# Shaping a minibinder against a Pichia CoA-binding domain

The target is a CoA-binding domain-containing protein from Pichia, and the sequence used here may be just one domain of it.

Target sequence: MFFAPGRKYAVLGASTNRGKFGNKILRWYINHKLPVKPINPSAEEVEGVKAYPTLNKYIEDLSISDEPIGVSVVTPPQVSFEMFKEVLEKRNADKIASIWFQPGSFDSKVVKYVIEKLGVSKDSVISNNDCILVSGEGKLRDEI

Starting minibinder, 75 residues: QESLEDLLDEFYDNSSGEFDYEEFEEIMDQIIPVMAELRKNNDKSSPEYEELFAAAFELMSVFMQAQDEDDDDDQ

Co-folded model of the target and the binder:
């Protein structure tokens, strides 16, 4: 399952440009009152929310009592692969509970990596070309 | 369903040799809410809807990748 009660989220590839999917997806989380942080290499905030330059920086700011996070991926497969590699290198794999790859953000290499090396359950990885803007509300209803 | 089919047909009819990012963004802004509404009301056992959604998601994949190429502040 991608959603869970009390889970916090990240948008990897959240853009300051409101016409881009990374921004629209961040706003989807905000509009549904889900706790979310944008991951962006250079912006200090996106849509009024504090941004982090990497997943690891966000993870390091979580409290000990926080559950592992869900990640919406909006970056190209090569970019997301390097980001998840950095998560594993910093021993933060257990801080990722679920991953939703948006259309165009994945290939077999990165999906295999997050399941086999990062250890995310395959039932918690969405890589079927589905978009949160379309199916997110229904999954949220079904999973929480 | 007919609304999603009409929007997809409009996009393919308006396709040209030159990629127009603003036209694409306008079409995607129309397609996404229609897909979301159909998903709320759609019986998940309807294979005709699933074929249309698969085509629309593939189109989203193509144009999401084009957005990444046209924006330097996210690279």
């Amino acid at each position: 399952m991608f959603f869970a009660p009390g889970r916090k989220y990240a948008v990897l590839g959240a853009s300051t440009n409101r016409g881009k999917f990374g921004n629209k997806i961040l706003r989807w989380y905000i509009n549904h009152k889900l706790p979310v942080k944008p991951i962006n290499p250079s912006a200090e905030e996106v849509e009024g929310v504090k941004a982090y330059p990497t997943l690891n920086k966000y993870i390091e700011d979580l409290s000990i009592s926080d559950e592992p996070i869900g990640v919406s991926v909006v970056t190209p497969p090569q970019v997301s692969f390097e980001m998840f590699k950095e998560v594993l290198e910093k021993r933060n794999a257990d801080k990722i509970a679920s991953i939703w790859f948006q259309p165009g953000s994945f290939d077999s290499k990165v999906v295999k990596y997050v399941i086999e090396k990062l250890g995310v359950s395959k039932d918690s990885v969405i890589s079927n070309n589905d978009c949160i803007l379309v199916s997110g509300e229904g999954k949220l209803r079904d999973e929480i | 369903q007919e609304s999603l089919e009409d929007l997809l047909d409009e996009f393919y009819d308006n396709s040209s040799g030159e990629f127009d990012y603003e036209e694409f963004e306008e079409i995607m802004d129309q397609i996404i809410p229609v897909m979301a509404e159909l998903r709320k009301n759609n019986d998940k056992s309807s294979p005709e809807y699933e074929e249309l959604f698969a085509a629309a998601f593939e189109l989203m994949s193509v144009f999401m990748q084009a957005q990444d190429e046209d924006d330097d502040d996210d690279q």

The site combines the target's nonpolar F21, P103, L133 and V134 with charged residues such as K20, K24 and E137. The binder meets it with helix 2, helix 3 and an acidic tail. Nothing here is measured in a lab: every structure and outcome is computed.

Each variant is built from, and compared with, the working design, meaning the best so far. Substitutions are always in the binder.

## The two contact helices

Once R to K at position 39 and F to N at position 57 are introduced, the predicted interaction weakens. In the starting design, the binder's R39 hydrogen-bonds to the target's S135, and its F57 rests against the target's N129, D130 and V134. The variant cannot be placed reliably on the target, so there are no new contacts to explain the loss. Both substitutions are dropped.

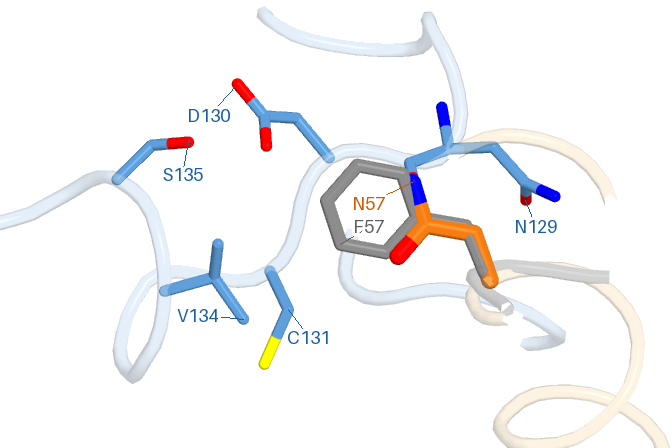
F to N at position 57 near the target's N129, D130 and V134, with the old side chain gray, the new one orange and target residues blue. Only one of the repeated predictions is pictured each time, with dashes for its possible hydrogen bonds; the discussion ignores those that don't recur across predictions.

By the model's reckoning, the variant with F to L at position 63 and D to F at position 68 is a stronger binder than the working design. On helix 3, F63 has no lasting contact, whereas L63 reaches the target's F21. D68 touches only the target's P76, while F68 spreads across V74, T75, P76 and S105. An aromatic ring plausibly suits this largely nonpolar patch better than a carboxylate, though either change could contribute. Both are kept.

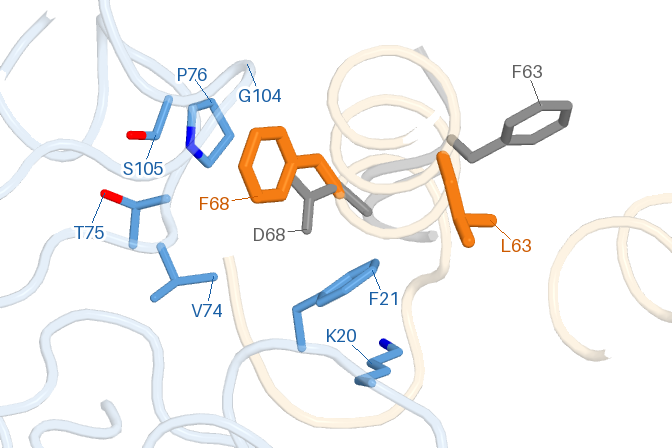
D to F at position 68 and F to L at position 63, with the target's F21, V74, T75, P76 and S105.

The computed verdict on M to I at both positions 60 and 64 is improved binding. I60 keeps methionine's contacts with the target's F21, P103 and C131, while I64 keeps F21 and P103 but gives up Q102. The contacts alone do not explain the gain; perhaps the less flexible isoleucine pays a smaller price for settling into place. This pair joins the working design.

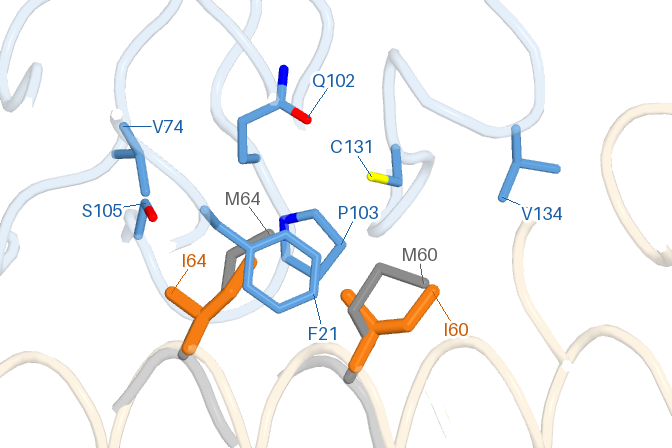
M to I at positions 60 and 64, with the target's F21, Q102, P103 and C131.

When it comes to E to A at position 51 and E to D at position 58, predicted binding stays about where it was. Neither residue at 51 holds on to the target. The binder's E58 hydrogen-bonds to the target's N129, which the shorter D58 only grazes, at little apparent cost. The working design stands.

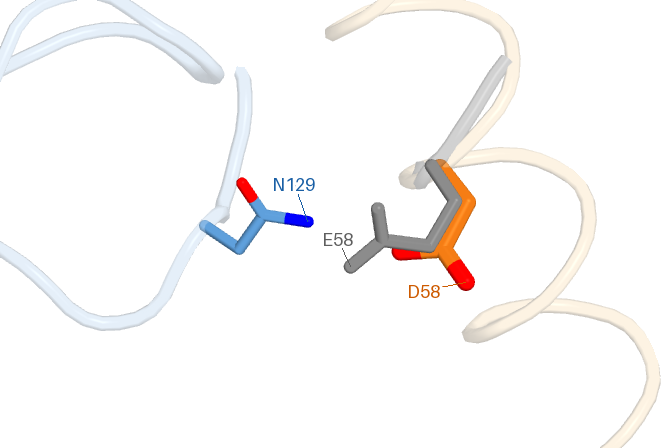
E to D at position 58, beside the target's N129.

## Around the target's F21

Once I to F at position 32 and K to R at position 40 are made on helix 2, the modelled interaction weakens. F32 retains isoleucine's contacts with the target's F21 and L133 and adds V134. R40 preserves the salt bridge to the target's E137, though it no longer lies snugly against that residue. The ring may be too bulky here, but the contacts give no clear cause. Neither change is kept.

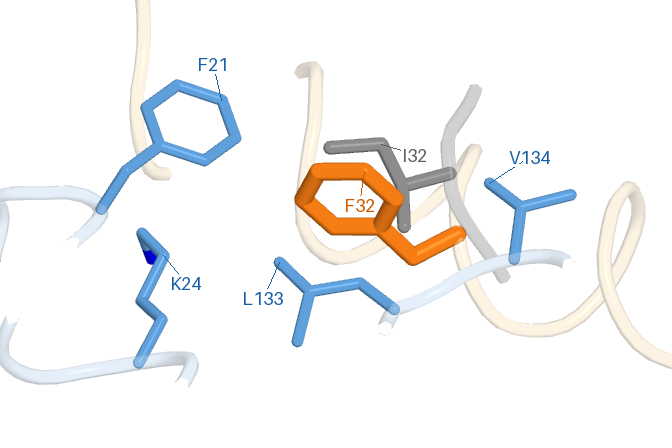
I to F at position 32, with the target's F21, L133 and V134.

By the model's reckoning, I to E at position 32 with I to N at position 64 makes a far weaker binder. E32 leaves the target's F21 and L133 for a salt bridge with K24. N64 still touches the target's F21, but trades its nonpolar contact with P103 for a hydrogen bond to that residue's backbone. The new polar bonds probably fail to repay the hydrophobic cover lost around F21, and the pair is discarded.

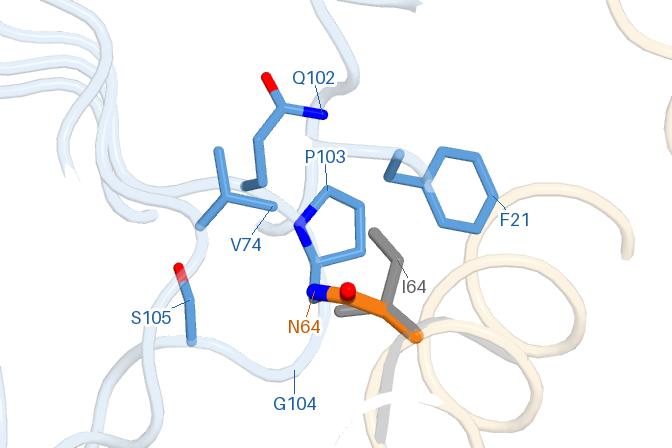
I to N at position 64, with the target's F21, Q102 and P103.

The computed verdict on I to P at position 64 and D to N at position 72 is sharply reduced binding. Beforehand, the binder's I64 sits against the target's F21 and P103, and its D72 merely brushes K20. Afterwards, no dependable binding arrangement emerges. Proline lacks the backbone NH that a helix needs, so a distorted helix 3 is the likeliest explanation. The variant is set aside.

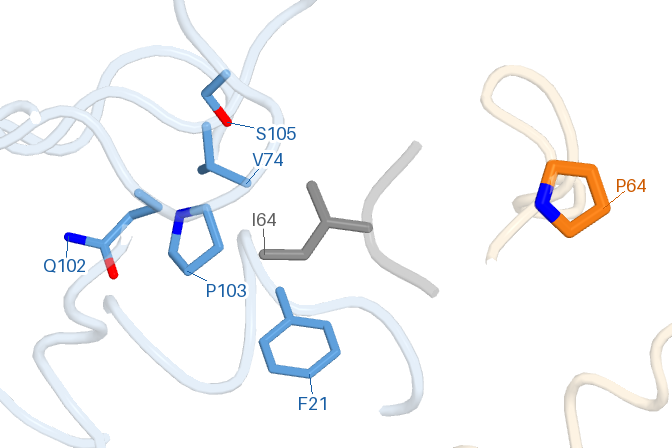
I to P at position 64, laid onto the earlier design's pose, with the target's F21 and P103.

## The tail and the helices

As for M to H at position 35 and D to N at position 74, predicted binding gets worse. H35 keeps methionine's contact with the target's V134 and adds a hydrogen bond to S135, while N74 loses the tail's contact with the target's S15. Elsewhere, the binder's D29, I32 and A36 part from the target's K24, F21 and V134, respectively. Despite some new contacts, this suggests a less favorable seating of helix 2. Neither substitution goes forward.

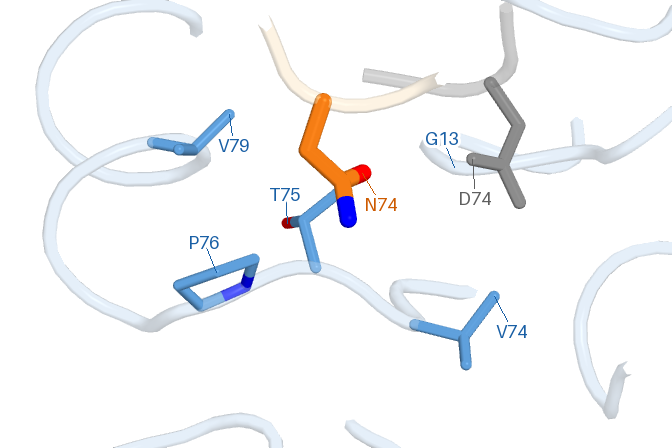
D to N at position 74, with the old binder laid onto the new pose, near the target's V74, T75, P76 and V79.

Once I to V at position 64 and D to H at position 74 are introduced, the predicted interaction persists essentially unaltered. The smaller V64 holds the target's F21 but loses P103. H74 moves from the target's S15 to P76 and V79, and the binder's D73 gains a salt bridge with the target's K20. Gains in the tail may offset the smaller core residue, or neither may matter much. The working design stays.

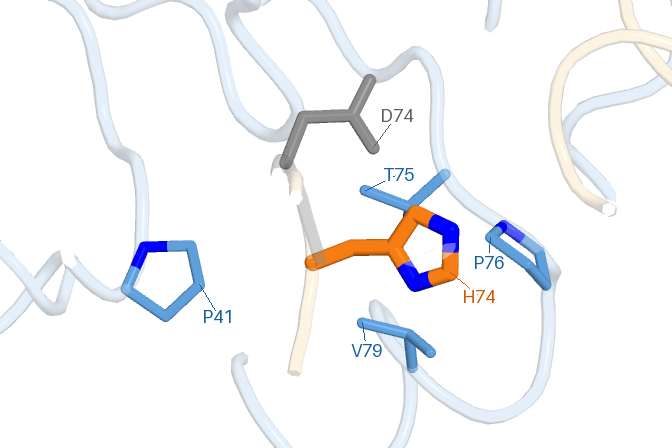
D to H at position 74, with the old binder laid onto the new pose, near the target's P76 and V79.

By the model's reckoning, R to A at position 39 with D to L at position 73 gives about as good a binder as the working design. A39 loses arginine's hydrogen bond to the target's S135, but the binder's K44 now bonds to S135 and D130, possibly compensating. L73 leans on the target's K20, where D73 has no stable partner. R39 thus looks replaceable in this setting, but the pair is not adopted.

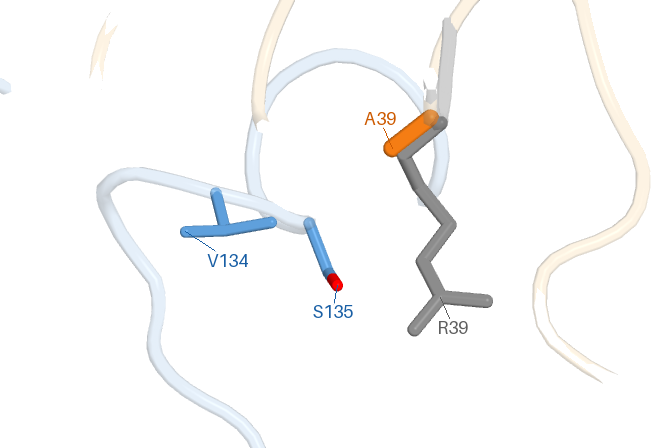
R to A at position 39, with the target's V134 and S135.

## Helix 2 beside the target's V134

The computed verdict on E to T at position 25 and A to E at position 36 is roughly unchanged binding. T25 gives up only a faint touch on the target's G19. E36 keeps alanine's contact with the target's V134 while bringing a negative charge near E137. Any repulsion seems tolerable, but the working design stays as it is.

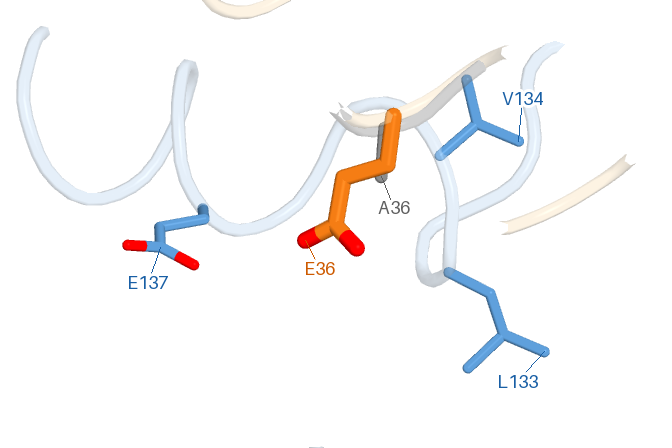
A to E at position 36, with the target's L133, V134 and E137.

With A to I at position 36 and F to N at position 57, predicted binding stays about level. I36 rests on the target's L133 instead of V134. N57 exchanges the ring's broad contact with the target's N129, D130, C131 and V134 for a hydrogen bond to the N129 backbone. The binder's R39 and K40 also lose their polar bonds, so the contacts do not readily explain the tie. F57 appears dispensable in this combination, which is not carried forward.

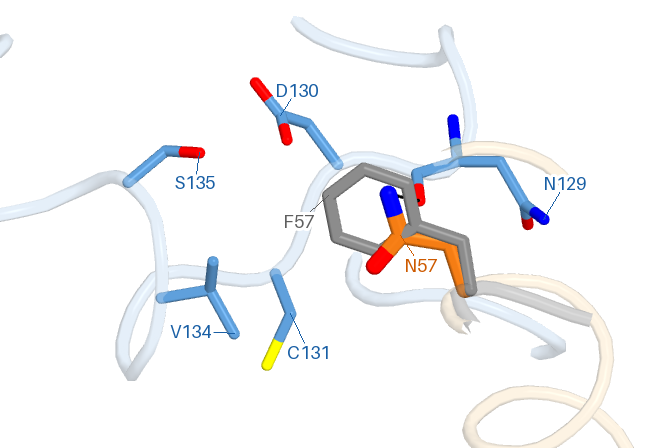
F to N at position 57, with the target's N129, D130, C131 and V134.

Once E to A at position 25 and A to D at position 36 are introduced, the modelled interaction weakens. A25, like T25, loses only the marginal contact with the target's G19. D36 sits near the target's E137, as E36 does, but no longer touches V134. Aspartate may bring the repulsion without any compensating nonpolar contact, and it also favors helices less. Both changes are dropped.

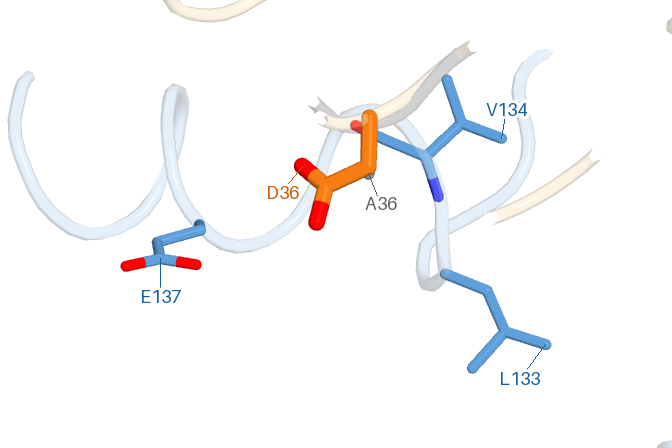
A to D at position 36, with the target's L133, V134 and E137.

## Helix 3 beside the target's Q102 and P103

By the model's reckoning, E to D at position 58 with I to T at position 64 yields a stronger binder. D58 maintains the hydrogen bond to the target's N129. T64 still touches the target's F21 and now hydrogen-bonds to Q102 and the P103 backbone, while the binder's D73 gains a salt bridge with the target's K20. Since D58 brings no gain in the earlier pairing, threonine is the likelier contributor: it offers a methyl group and a hydroxyl where nonpolar and polar surfaces meet. Both substitutions enter the working design.

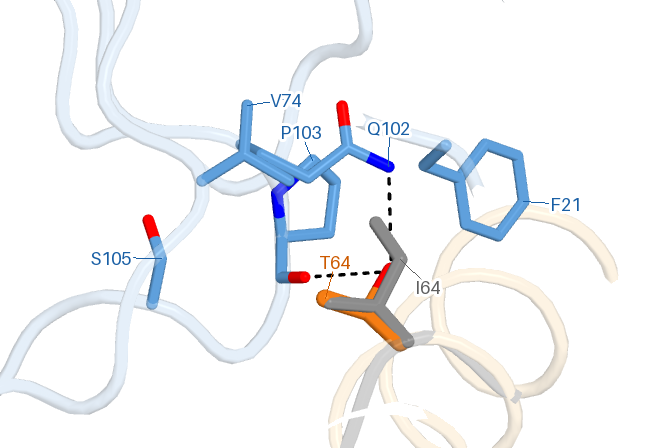
I to T at position 64, with the target's F21, Q102 and P103.

The computed verdict on T to I at position 64 and D to A at position 73 is reduced binding. I64 lies against the target's F21 and P103 but cannot make threonine's hydrogen bonds. A73 forfeits the salt bridge to the target's K20 and only skims P41 and S42. Either loss could matter, and the working design keeps T64 and D73.

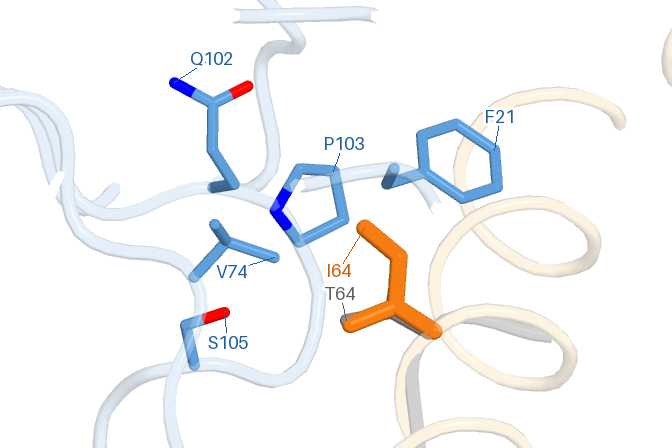
T to I at position 64, with the target's F21, Q102 and P103.

When it comes to A to L at position 36 and T to I at position 64, predicted binding gets worse. L36 touches the target's V134 just as alanine does, while I64 again gives up the hydrogen bonds to Q102 and P103. Two weaker variants sharing this reversal support a role for the hydroxyl, although neither tests it alone. The pair is discarded.

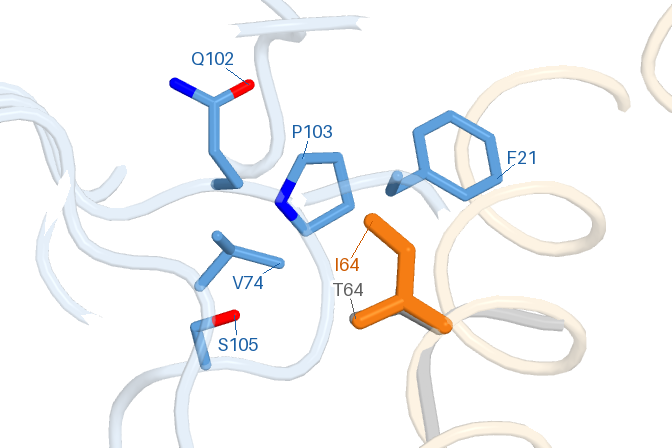
T to I at position 64, beside the target's Q102, P103 and F21.

## The whole interface

The best design overall carries E to D at position 58, M to I at 60, F to L at 63, M to T at 64 and D to F at 68, all on helix 3. It is predicted to bind far better than the starting design, with a confidently modelled interface.

Final sequence: QESLEDLLDEFYDNSSGEFDYEEFEEIMDQIIPVMAELRKNNDKSSPEYEELFAAAFDLISVLTQAQFEDDDDDQ

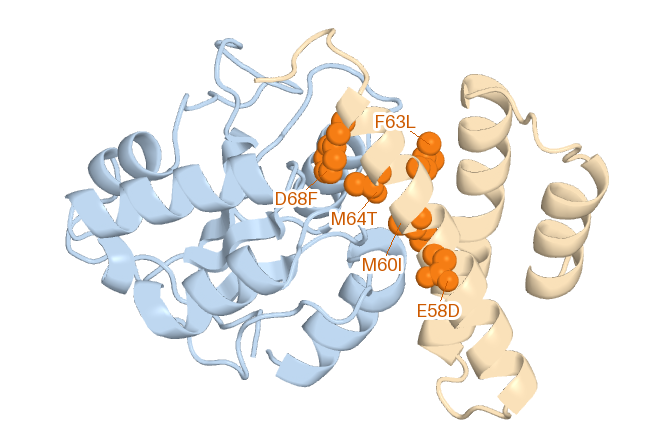
The final complex, with the target pale blue, the binder pale orange and side chains that differ from the start as orange spheres.

The predictions favor a binder that surrounds the target's F21 with aliphatic side chains at positions 32, 60 and 63, and covers the target's V74, T75 and P76 with an aromatic ring at 68. At 64 they favor threonine, which combines contact with F21 and hydrogen bonds to Q102 and P103. The binder's M35, A36 and F57 cover the target's V134, with some latitude at 36 and 57.

Around this core, the binder's S61 and Q67 hydrogen-bond to the target's backbone, and acidic residues at 29, 72 and 73 pair with the target's K24 and K20. Judging from paired substitutions, the predictions disfavor proline or asparagine at 64, a charge or large ring at 32, histidine at 35 and aspartate at 36. New polar bonds seem to help most when the neighboring nonpolar contacts survive.